# Nanobody mutations at the surface of a Rieske domain

The surface covered by this nanobody is a patch of loops and strands on a Rieske domain-containing protein from Desulfobulbales. It combines acidic and small polar side chains with exposed hydrophobic ones. All structures and binding outcomes here are predicted by computation, and none comes from an experiment.

Target sequence: MSTKFSRRSLLAWLGGLALALPLFRFIGFKVPRKPIYIEIHKSAPTNGVIVNSNFILFDKDDSCWALSRKCTHLGCKLNYLEEMDILECPCHQSKFNSTTGAVIEGPAKKPLQFYTVEKRDNDPLYVVTI

Starting nanobody sequence: QVQLQESGGGLVQAGGSLRLSCAASGRIPSNLIVGWFRQAPGKEREFVAAVLRSSPYTYYADSVKGRFTISRDNAKNTVFLQMNSLKPEDTAVYYCAGMRPGGGIVEAENYDYWGKGTQVTVSS

Backbone model:
């Protein structure tokens, strides 16, 4: 008794798989991304600002928040300018408010994304969800 | 905890002006964001304008830019909305709202403190 598949049976399975794959990929496009947790093992310095590669964390006046460093114009990495208390894009000089993420000056037109920050009593002192 | 109270609403003809006030009381955070929202009958609450207590920057919905001006008097813990060139489409209940940093300013769900609202009616 052979367990080999016929050519017609193999082609039917391949054809069925080919029809099913786009459906599964389409359904998968709706699955939410898993969150990524970034642990911060230090407290904020005196100015209340922690710079990370993906975000800038603010811990000021009993409030704690994080803003994405990705400029909403073309995705350049934003710098924090402490003297003006803004985020500035080095590519085209868009400016964003450090408290609200709102655009101060274009060419960017959309506000920055916030990331959720959990401030803790014990290490890790902050957990940022991106 | 912050309490917010609006005043200055009323009836005005198209092209007219009104000035709304929002008085804050209680323990007011130094980083409080104060926003104005409005809700017309049968519509969702929409963002109008916002100002920070600690910053000169102001923010406006596109529909009101150039006509409305938000300002603040920190000594009186009061935020003002000067509404000029009023249109019938501006008719709504106007709410003063407050939030701490941590979310976008145009989303009503990010605001923790709300006034009772004041009616603004613009007649044609």
């Amino acid at each position: 008794m052979s367990t080999k598949f016929s050519r017609r049976s193999l082609l039917a399975w391949l054809g069925g798989l080919a029809l099913a794959l786009p459906l599964f990929r389409f359904i998968g496009f709706k699955v939410p991304r898993k969150p990524i947790y970034i642990e911060i093992h230090k407290s904020a310095p005196t100015n209340g600002v922690i710079v990370n590669s993906n975000f800038i964390l603010f811990d000021k006046d009993d409030s704690c928040w994080a803003l994405s460093r990705k400029c909403t114009h073309l995705g350049c990495k934003l710098n924090y300018l402490e003297e003006m208390d803004i985020l500035e894009c080095p590519c085209h000089q868009s400016k964003f408010n450090s408290t609200t993420g709102a655009v101060i000056e274009g060419p960017a037109k959309k506000p920055l994304q916030f990331y959720t920050v959990e401030k803790r009593d014990n290490d890790p002192l902050y957990v940022v969800t991106i | 905890q912050v309490q917010l109270q609006e005043s200055g609403g009323g009836l005005v003809q198209a092209g007219g002006s009104l000035r709304l006030s929002c008085a804050a009381s209680g323990r007011i955070p130094s980083n409080l964001i104060v926003g104005w929202f409005r809700q017309a009958p049968g519509k969702e609450r929409e963002f109008v304008a916002a100002v920070l207590r600690s910053s000169p920057y102001t923010y406006y919905a596109d529909s009101v830019k150039g006509r409305f001006t938000i300002s603040r008097d920190n000594a009186k813990n009061t935020v003002f909305l000067q509404m000029n060139s009023l249109k019938p489409e501006d008719t709504a209940v106007y709410y003063c709202a407050g939030m701490r940093p941590g979310g976008g300013i145009v989303e009503a769900e990010n605001y923790d403190y709300w006034g009772k609202g004041t009616q603004v009616t613009v007649s044609s």

Numbering runs sequentially along each chain, not by an antibody scheme. In the starting model, CDR1 places N31 against target D61 and S63, and I33 against T100. In CDR2, L52 rests on target T99 and T100, Y57 on I104, and Y59 on N97 and A102. In CDR3, R100 hydrogen-bonds to target S63 and the D62 backbone, P101 lies on S63, W65 and T99, and I105 meets T100.

Each design makes one nanobody mutation in the current lead, initially the starting sequence, and is compared with that lead.

## 1. Y57->V

Y57->V in CDR2 underperforms in silico. The tyrosine packs against target I104, whereas the shorter valine only grazes N97. Nearby, nanobody Y59 gains contact with target T100 but loses its hydrogen bond to N97. Valine probably lacks the reach to cover the hydrophobic I104 here, and the starting sequence remains the lead.

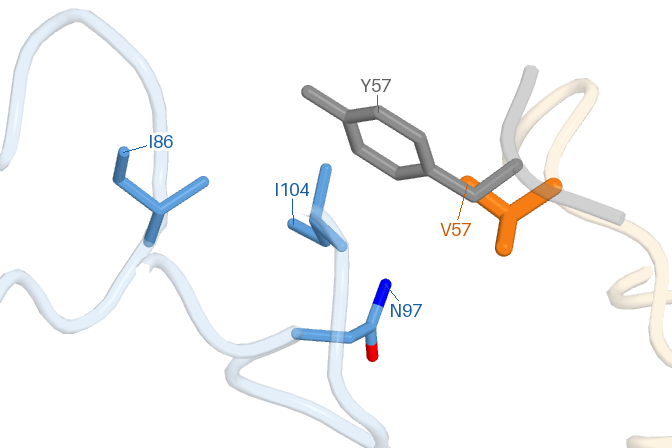
Y57->V near target I86, N97 and I104, with the old side chain in gray, the new one in orange and target residues in blue. Each close-up shows one of several predicted models, with close polar atoms joined by dashes; the description keeps to bonds found in a majority of the models.

## 2. R100->V

With R100->V in CDR3, the nanobody is predicted to bind more weakly. Arginine hydrogen-bonds to target S63 and the backbone of D62; a valine side chain can do neither and just brushes S63. Nanobody P101 also slips off S63. The lost polar contacts are the likely cost, and arginine stays.

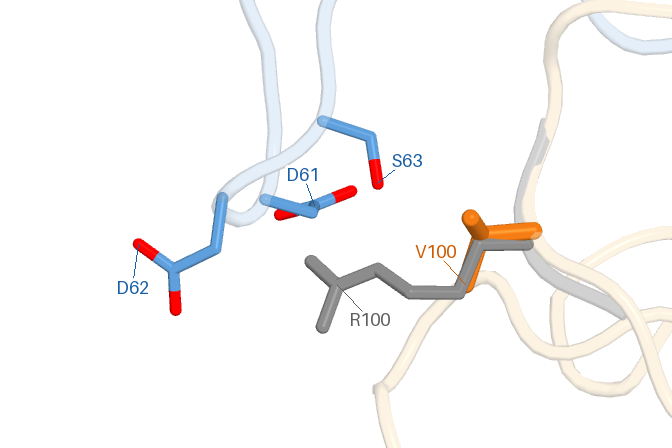
R100->V beside target D61, D62 and S63.

## 3. L52->P

The predicted effect of L52->P in CDR2 is positive. Proline gives up the leucine's packing on target T99 and T100, keeping only slight contact with N97 and T100. However, nanobody I33 now reaches target T99, and S55 gains a hydrogen bond to N97. A smaller residue may let its neighbors settle closer. This design becomes the current lead.

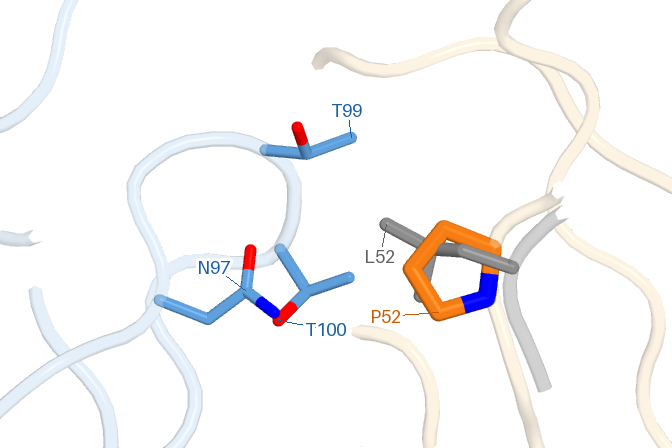
L52->P near target N97, T99 and T100.

## 4. Y57->H

Y57->H is predicted to bind much worse. In the current lead, the tyrosine spans target I86 and I104, but the histidine variant has no reliable modelled placement on the target. A smaller, more polar ring may cover these isoleucines less well, though no contacts are available to confirm this. Tyrosine is retained.

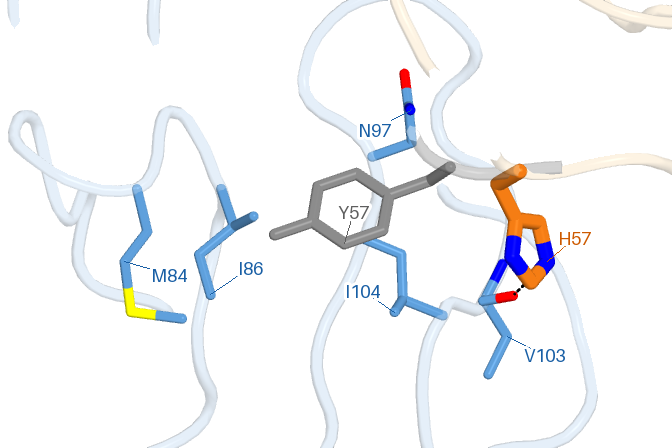
Y57->H among target M84, I86, N97, V103 and I104.

## 5. G102->F

G102->F in CDR3 is expected to hurt substantially and is set aside. The glycine sits at the fringe of target W65 and F114. Although phenylalanine could in principle pack with these aromatic rings, no convincing complex emerges. There may be too little room, or the loop may need glycine's backbone freedom.

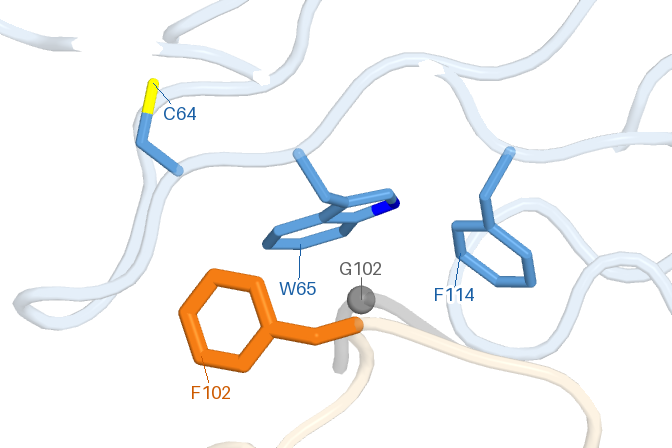
G102->F, overlaid on the earlier design's pose, near target W65 and F114.

## 6. I33->Y

I33->Y in CDR1 underperforms by a wide margin in silico. Isoleucine lies against target T99 and T100, where a branched aliphatic side chain suits the threonine methyl groups. With tyrosine, the binding arrangement becomes uncertain, possibly because the ring is too large for this spot. The lead is unchanged.

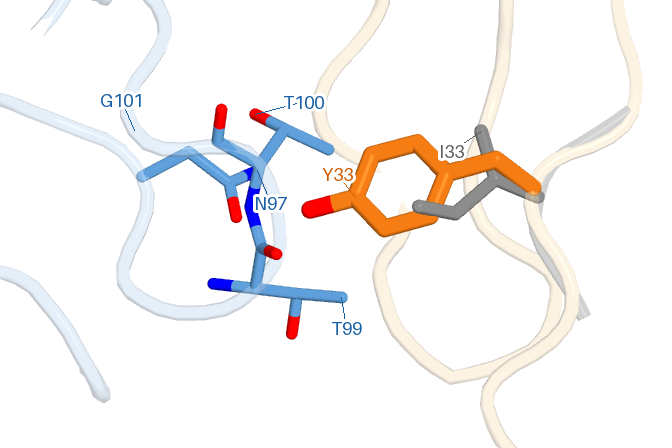
I33->Y, superimposed on the earlier design's pose, beside target T99 and T100.

## 7. Y57->V

Y57->V, now on the P52 background, is predicted to bind far more weakly. Valine keeps contact with target I104 but gives up the tyrosine's contact with I86. Hydrophobic character alone seems insufficient without the span of a ring, so Y57 stays.

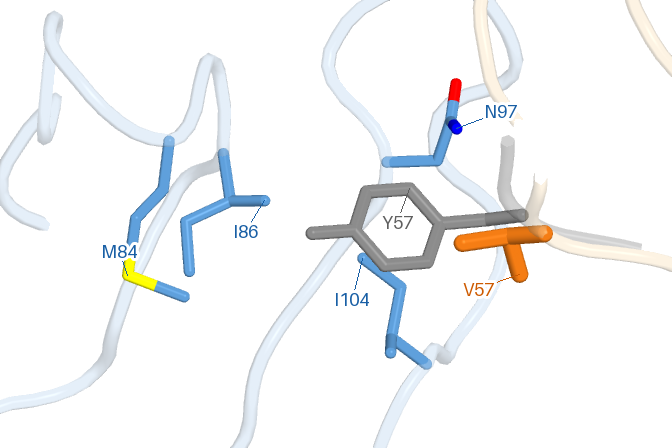
Y57->V near target M84, I86, N97 and I104.

## 8. S54->H

For S54->H in CDR2, the predicted effect is strongly negative. Serine lightly contacts target T99, while histidine finds no stable partner. Elsewhere, nanobody S30 gains packing on target D61, and R100 loses a hydrogen bond to that residue's backbone. These modest shifts do not fully explain so large a penalty. The mutation is dropped.

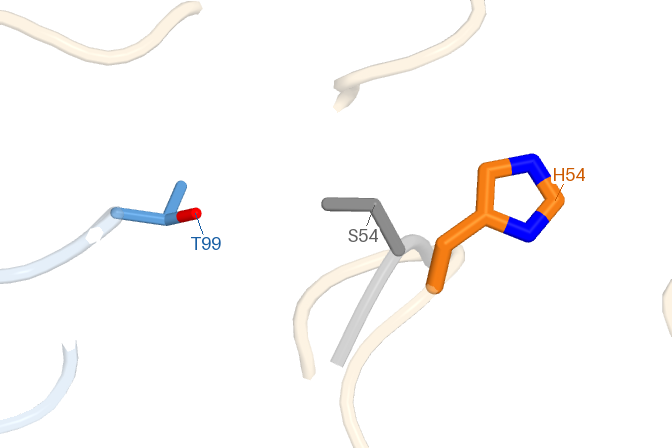
S54->H next to target T99.

## 9. S55->L

S55->L in CDR2 is predicted to bind considerably worse. The serine hydrogen-bonds to target N97, and the leucine variant cannot be positioned with any certainty. Replacing a small hydroxyl side chain with a bulky nonpolar one plausibly leaves the asparagine crowded and without its partner. The lead keeps serine.

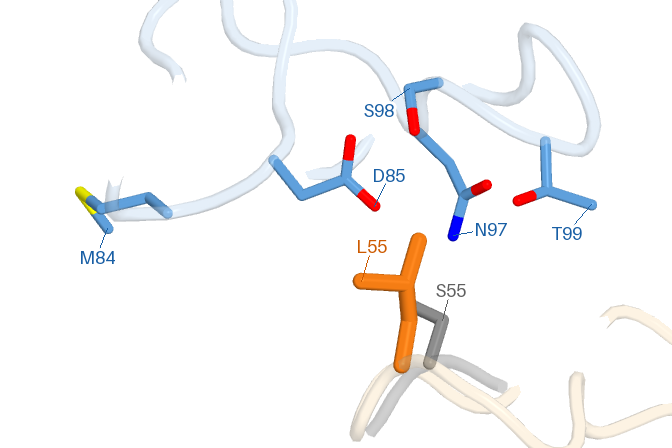
S55->L near target D85, N97 and T99.

## 10. I33->G

I33->G is expected to hurt badly and is not kept. Glycine removes the side chain that rests on target T99 and T100, and the model yields no dependable complex. Together with the tyrosine result, this suggests that the position needs filling with a side chain of moderate size.

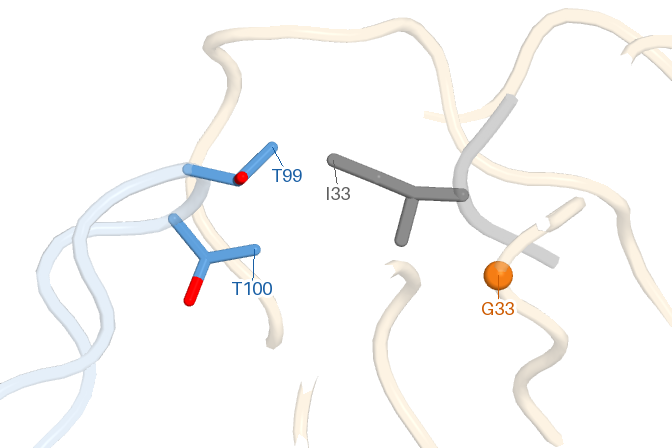
I33->G opposite target T99 and T100.

## 11. G102->I

With G102->I, the design greatly underperforms in silico. Glycine's marginal contact with target W65 and F114 again gives way to an unresolved binding arrangement. Since both aromatic and aliphatic replacements fare poorly, limited space or a backbone constraint is a reasonable inference. Glycine remains.

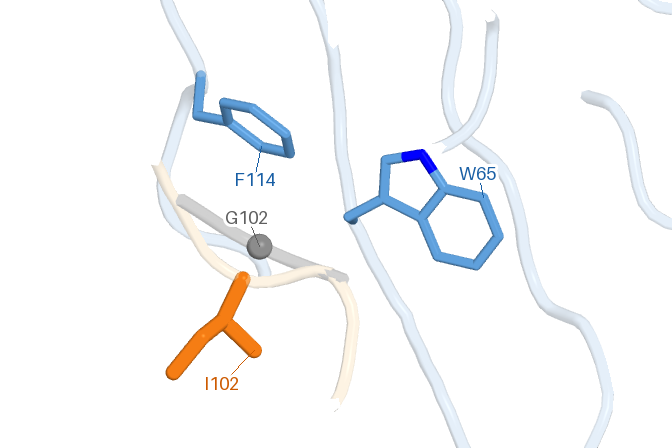
G102->I beside target W65 and F114.

## 12. N31->H

N31->H in CDR1 is predicted to bind more tightly. The asparagine's hydrogen bond to target S63 is exchanged for histidine packing against K60, W65 and T99. Nanobody P52 also settles onto target T100 and S54 hydrogen-bonds to T99, while R100 loses its bonds to S63 and the D61 backbone. The broader contact of the imidazole ring appears to outweigh these losses, and the design becomes the current lead.

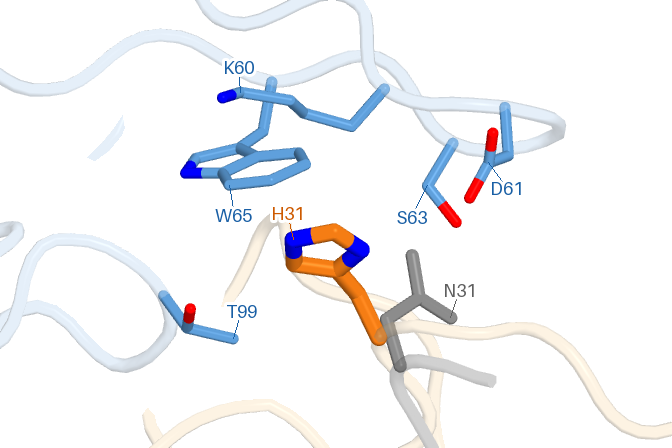
N31->H among target K60, D61, S63, W65 and T99.

## 13. Y57->H

On the H31 background, Y57->H leaves predicted binding essentially unchanged. Histidine keeps the tyrosine's contact with target I104 but not with I86. The contrast with design 4 suggests that better anchoring through CDR1 makes a smaller ring tolerable. With no clear gain, the lead retains tyrosine.

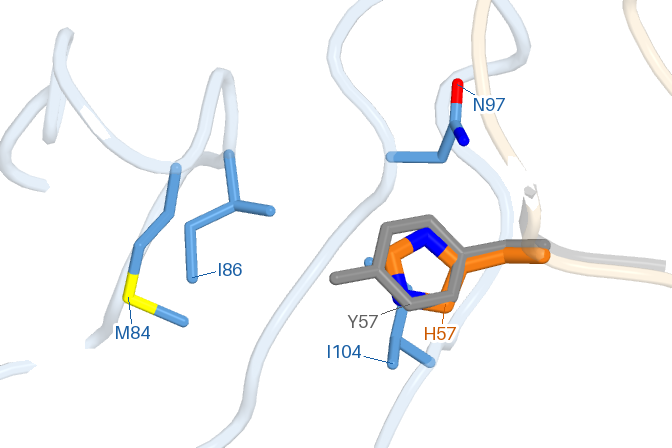
Y57->H near target M84, I86, N97 and I104.

## 14. P101->W

The predicted effect of P101->W in CDR3 is severely negative. Proline fits against target W65 and T99, whereas the tryptophan variant has no trustworthy position on the target. The large indole may not fit, and removing proline could also loosen the loop. The lead stands.

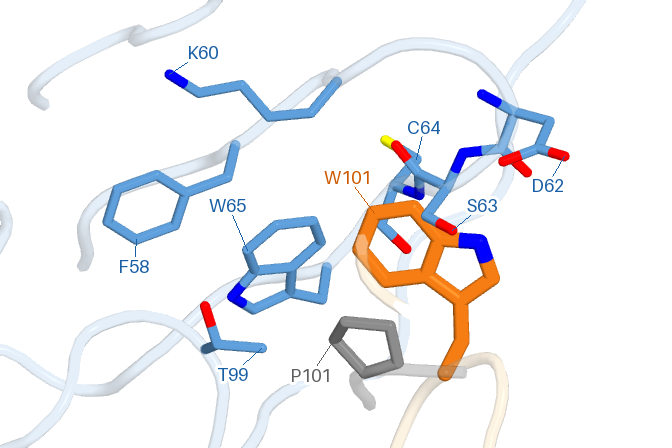
P101->W, laid onto the earlier design's pose, near target K60, S63, W65 and T99.

## 15. Y57->V

Y57->V in the H31-containing lead is predicted to bind worse and is discarded. Valine holds target I104 and loses I86, while nanobody Y59 picks up T100. Histidine also loses I86 on this background without a clear penalty, so that contact cannot be the whole explanation. A flat ring may simply cover I104 better.

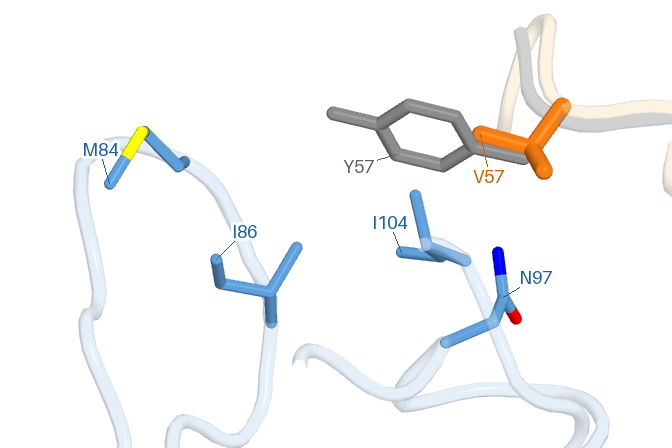
Y57->V facing target M84, I86, N97 and I104.

## 16. R100->L

R100->L performs about as well as the current lead in silico. Here arginine only skims target D62 and S63, and leucine likewise skims S63. Unlike in design 2, the arginine has no hydrogen bonds to lose, which may explain the tolerance. The mutation is not adopted.

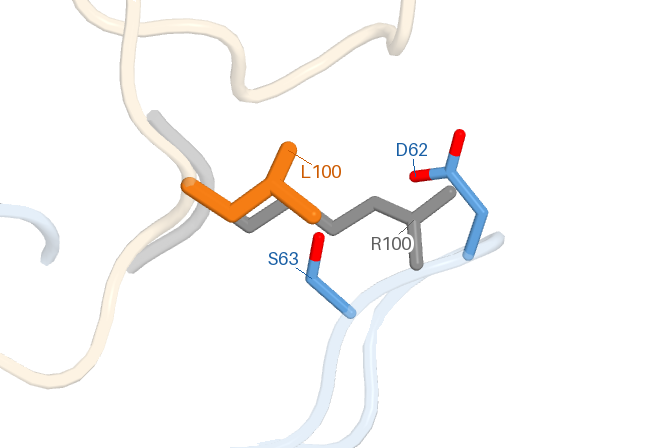
R100->L beside target D62 and S63.

## 17. P52->A

P52->A in CDR2 outperforms the current lead in silico and replaces it. Packing shifts from target T100 with proline to T99 with alanine. That exchange alone does not explain the gain, but the progression from leucine to proline to alanine suggests that a compact side chain fits best against these threonines.

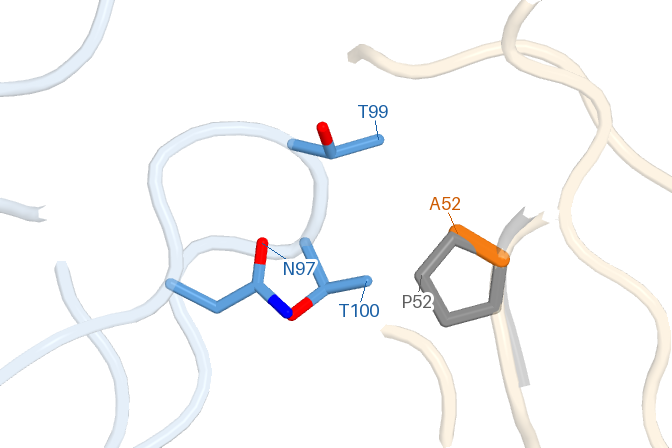
P52->A near target N97, T99 and T100.

## 18. S55->P

S55->P is expected to hurt markedly and is not carried forward. Proline packs on target D85 and N97, and a backbone hydrogen bond to N97 replaces the serine's bond. Nanobody S54 now bonds to target T99 through the backbone, and R100 gains packing on D62. Meanwhile Y57 leaves target I86 and I104 for A102. Proline probably reshapes CDR2 at the expense of this hydrophobic contact.

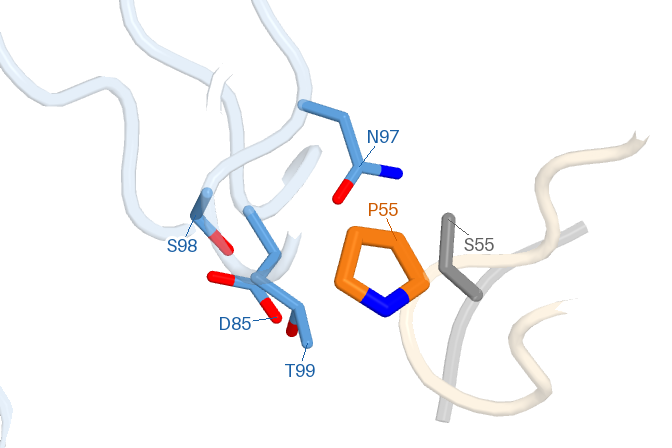
S55->P near target D85, N97, S98 and T99.

## The resulting design

Design 17 is the best overall. It carries N31->H and L52->A, the latter reached through proline, and is predicted to bind far better than the starting nanobody.

Final nanobody sequence: QVQLQESGGGLVQAGGSLRLSCAASGRIPSHLIVGWFRQAPGKEREFVAAVARSSPYTYYADSVKGRFTISRDNAKNTVFLQMNSLKPEDTAVYYCAGMRPGGGIVEAENYDYWGKGTQVTVSS

Its interface is modelled with confidence. Alongside the contacts of H31 and A52, nanobody S30 hydrogen-bonds to target D61, and R100 forms a salt bridge and a backbone hydrogen bond with D62.

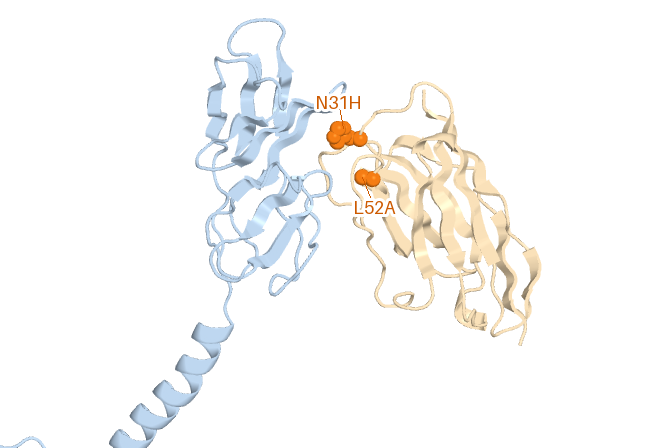
The final complex, with the target in pale blue, the nanobody in pale orange and side chains that differ from the start as orange spheres.

## What this target wants from a binder

Around target T99 and T100, the predictions favor close packing by small or medium side chains: alanine at nanobody position 52, isoleucine at 33 and proline at 101, which also meets target W65. I105 adds contact with T100 but is untested. At position 31, they favor a histidine ring against target K60, W65 and T99.

Target I86 and I104 are best served by an aromatic residue at nanobody position 57, with tyrosine the most consistent choice. Serines at 54 and 55 supply hydrogen bonds to target T99 and N97, supported at N97 by the untested Y59. Arginine at 100 complements the acidic target D62, although its predicted contribution depends on the background.

The predictions argue against added bulk at nanobody positions 33, 54, 55, 101 and 102, where glycine is preferred for the last. They also disfavor glycine at 33, proline at 55, and valine at 57 or, in the starting background, at 100.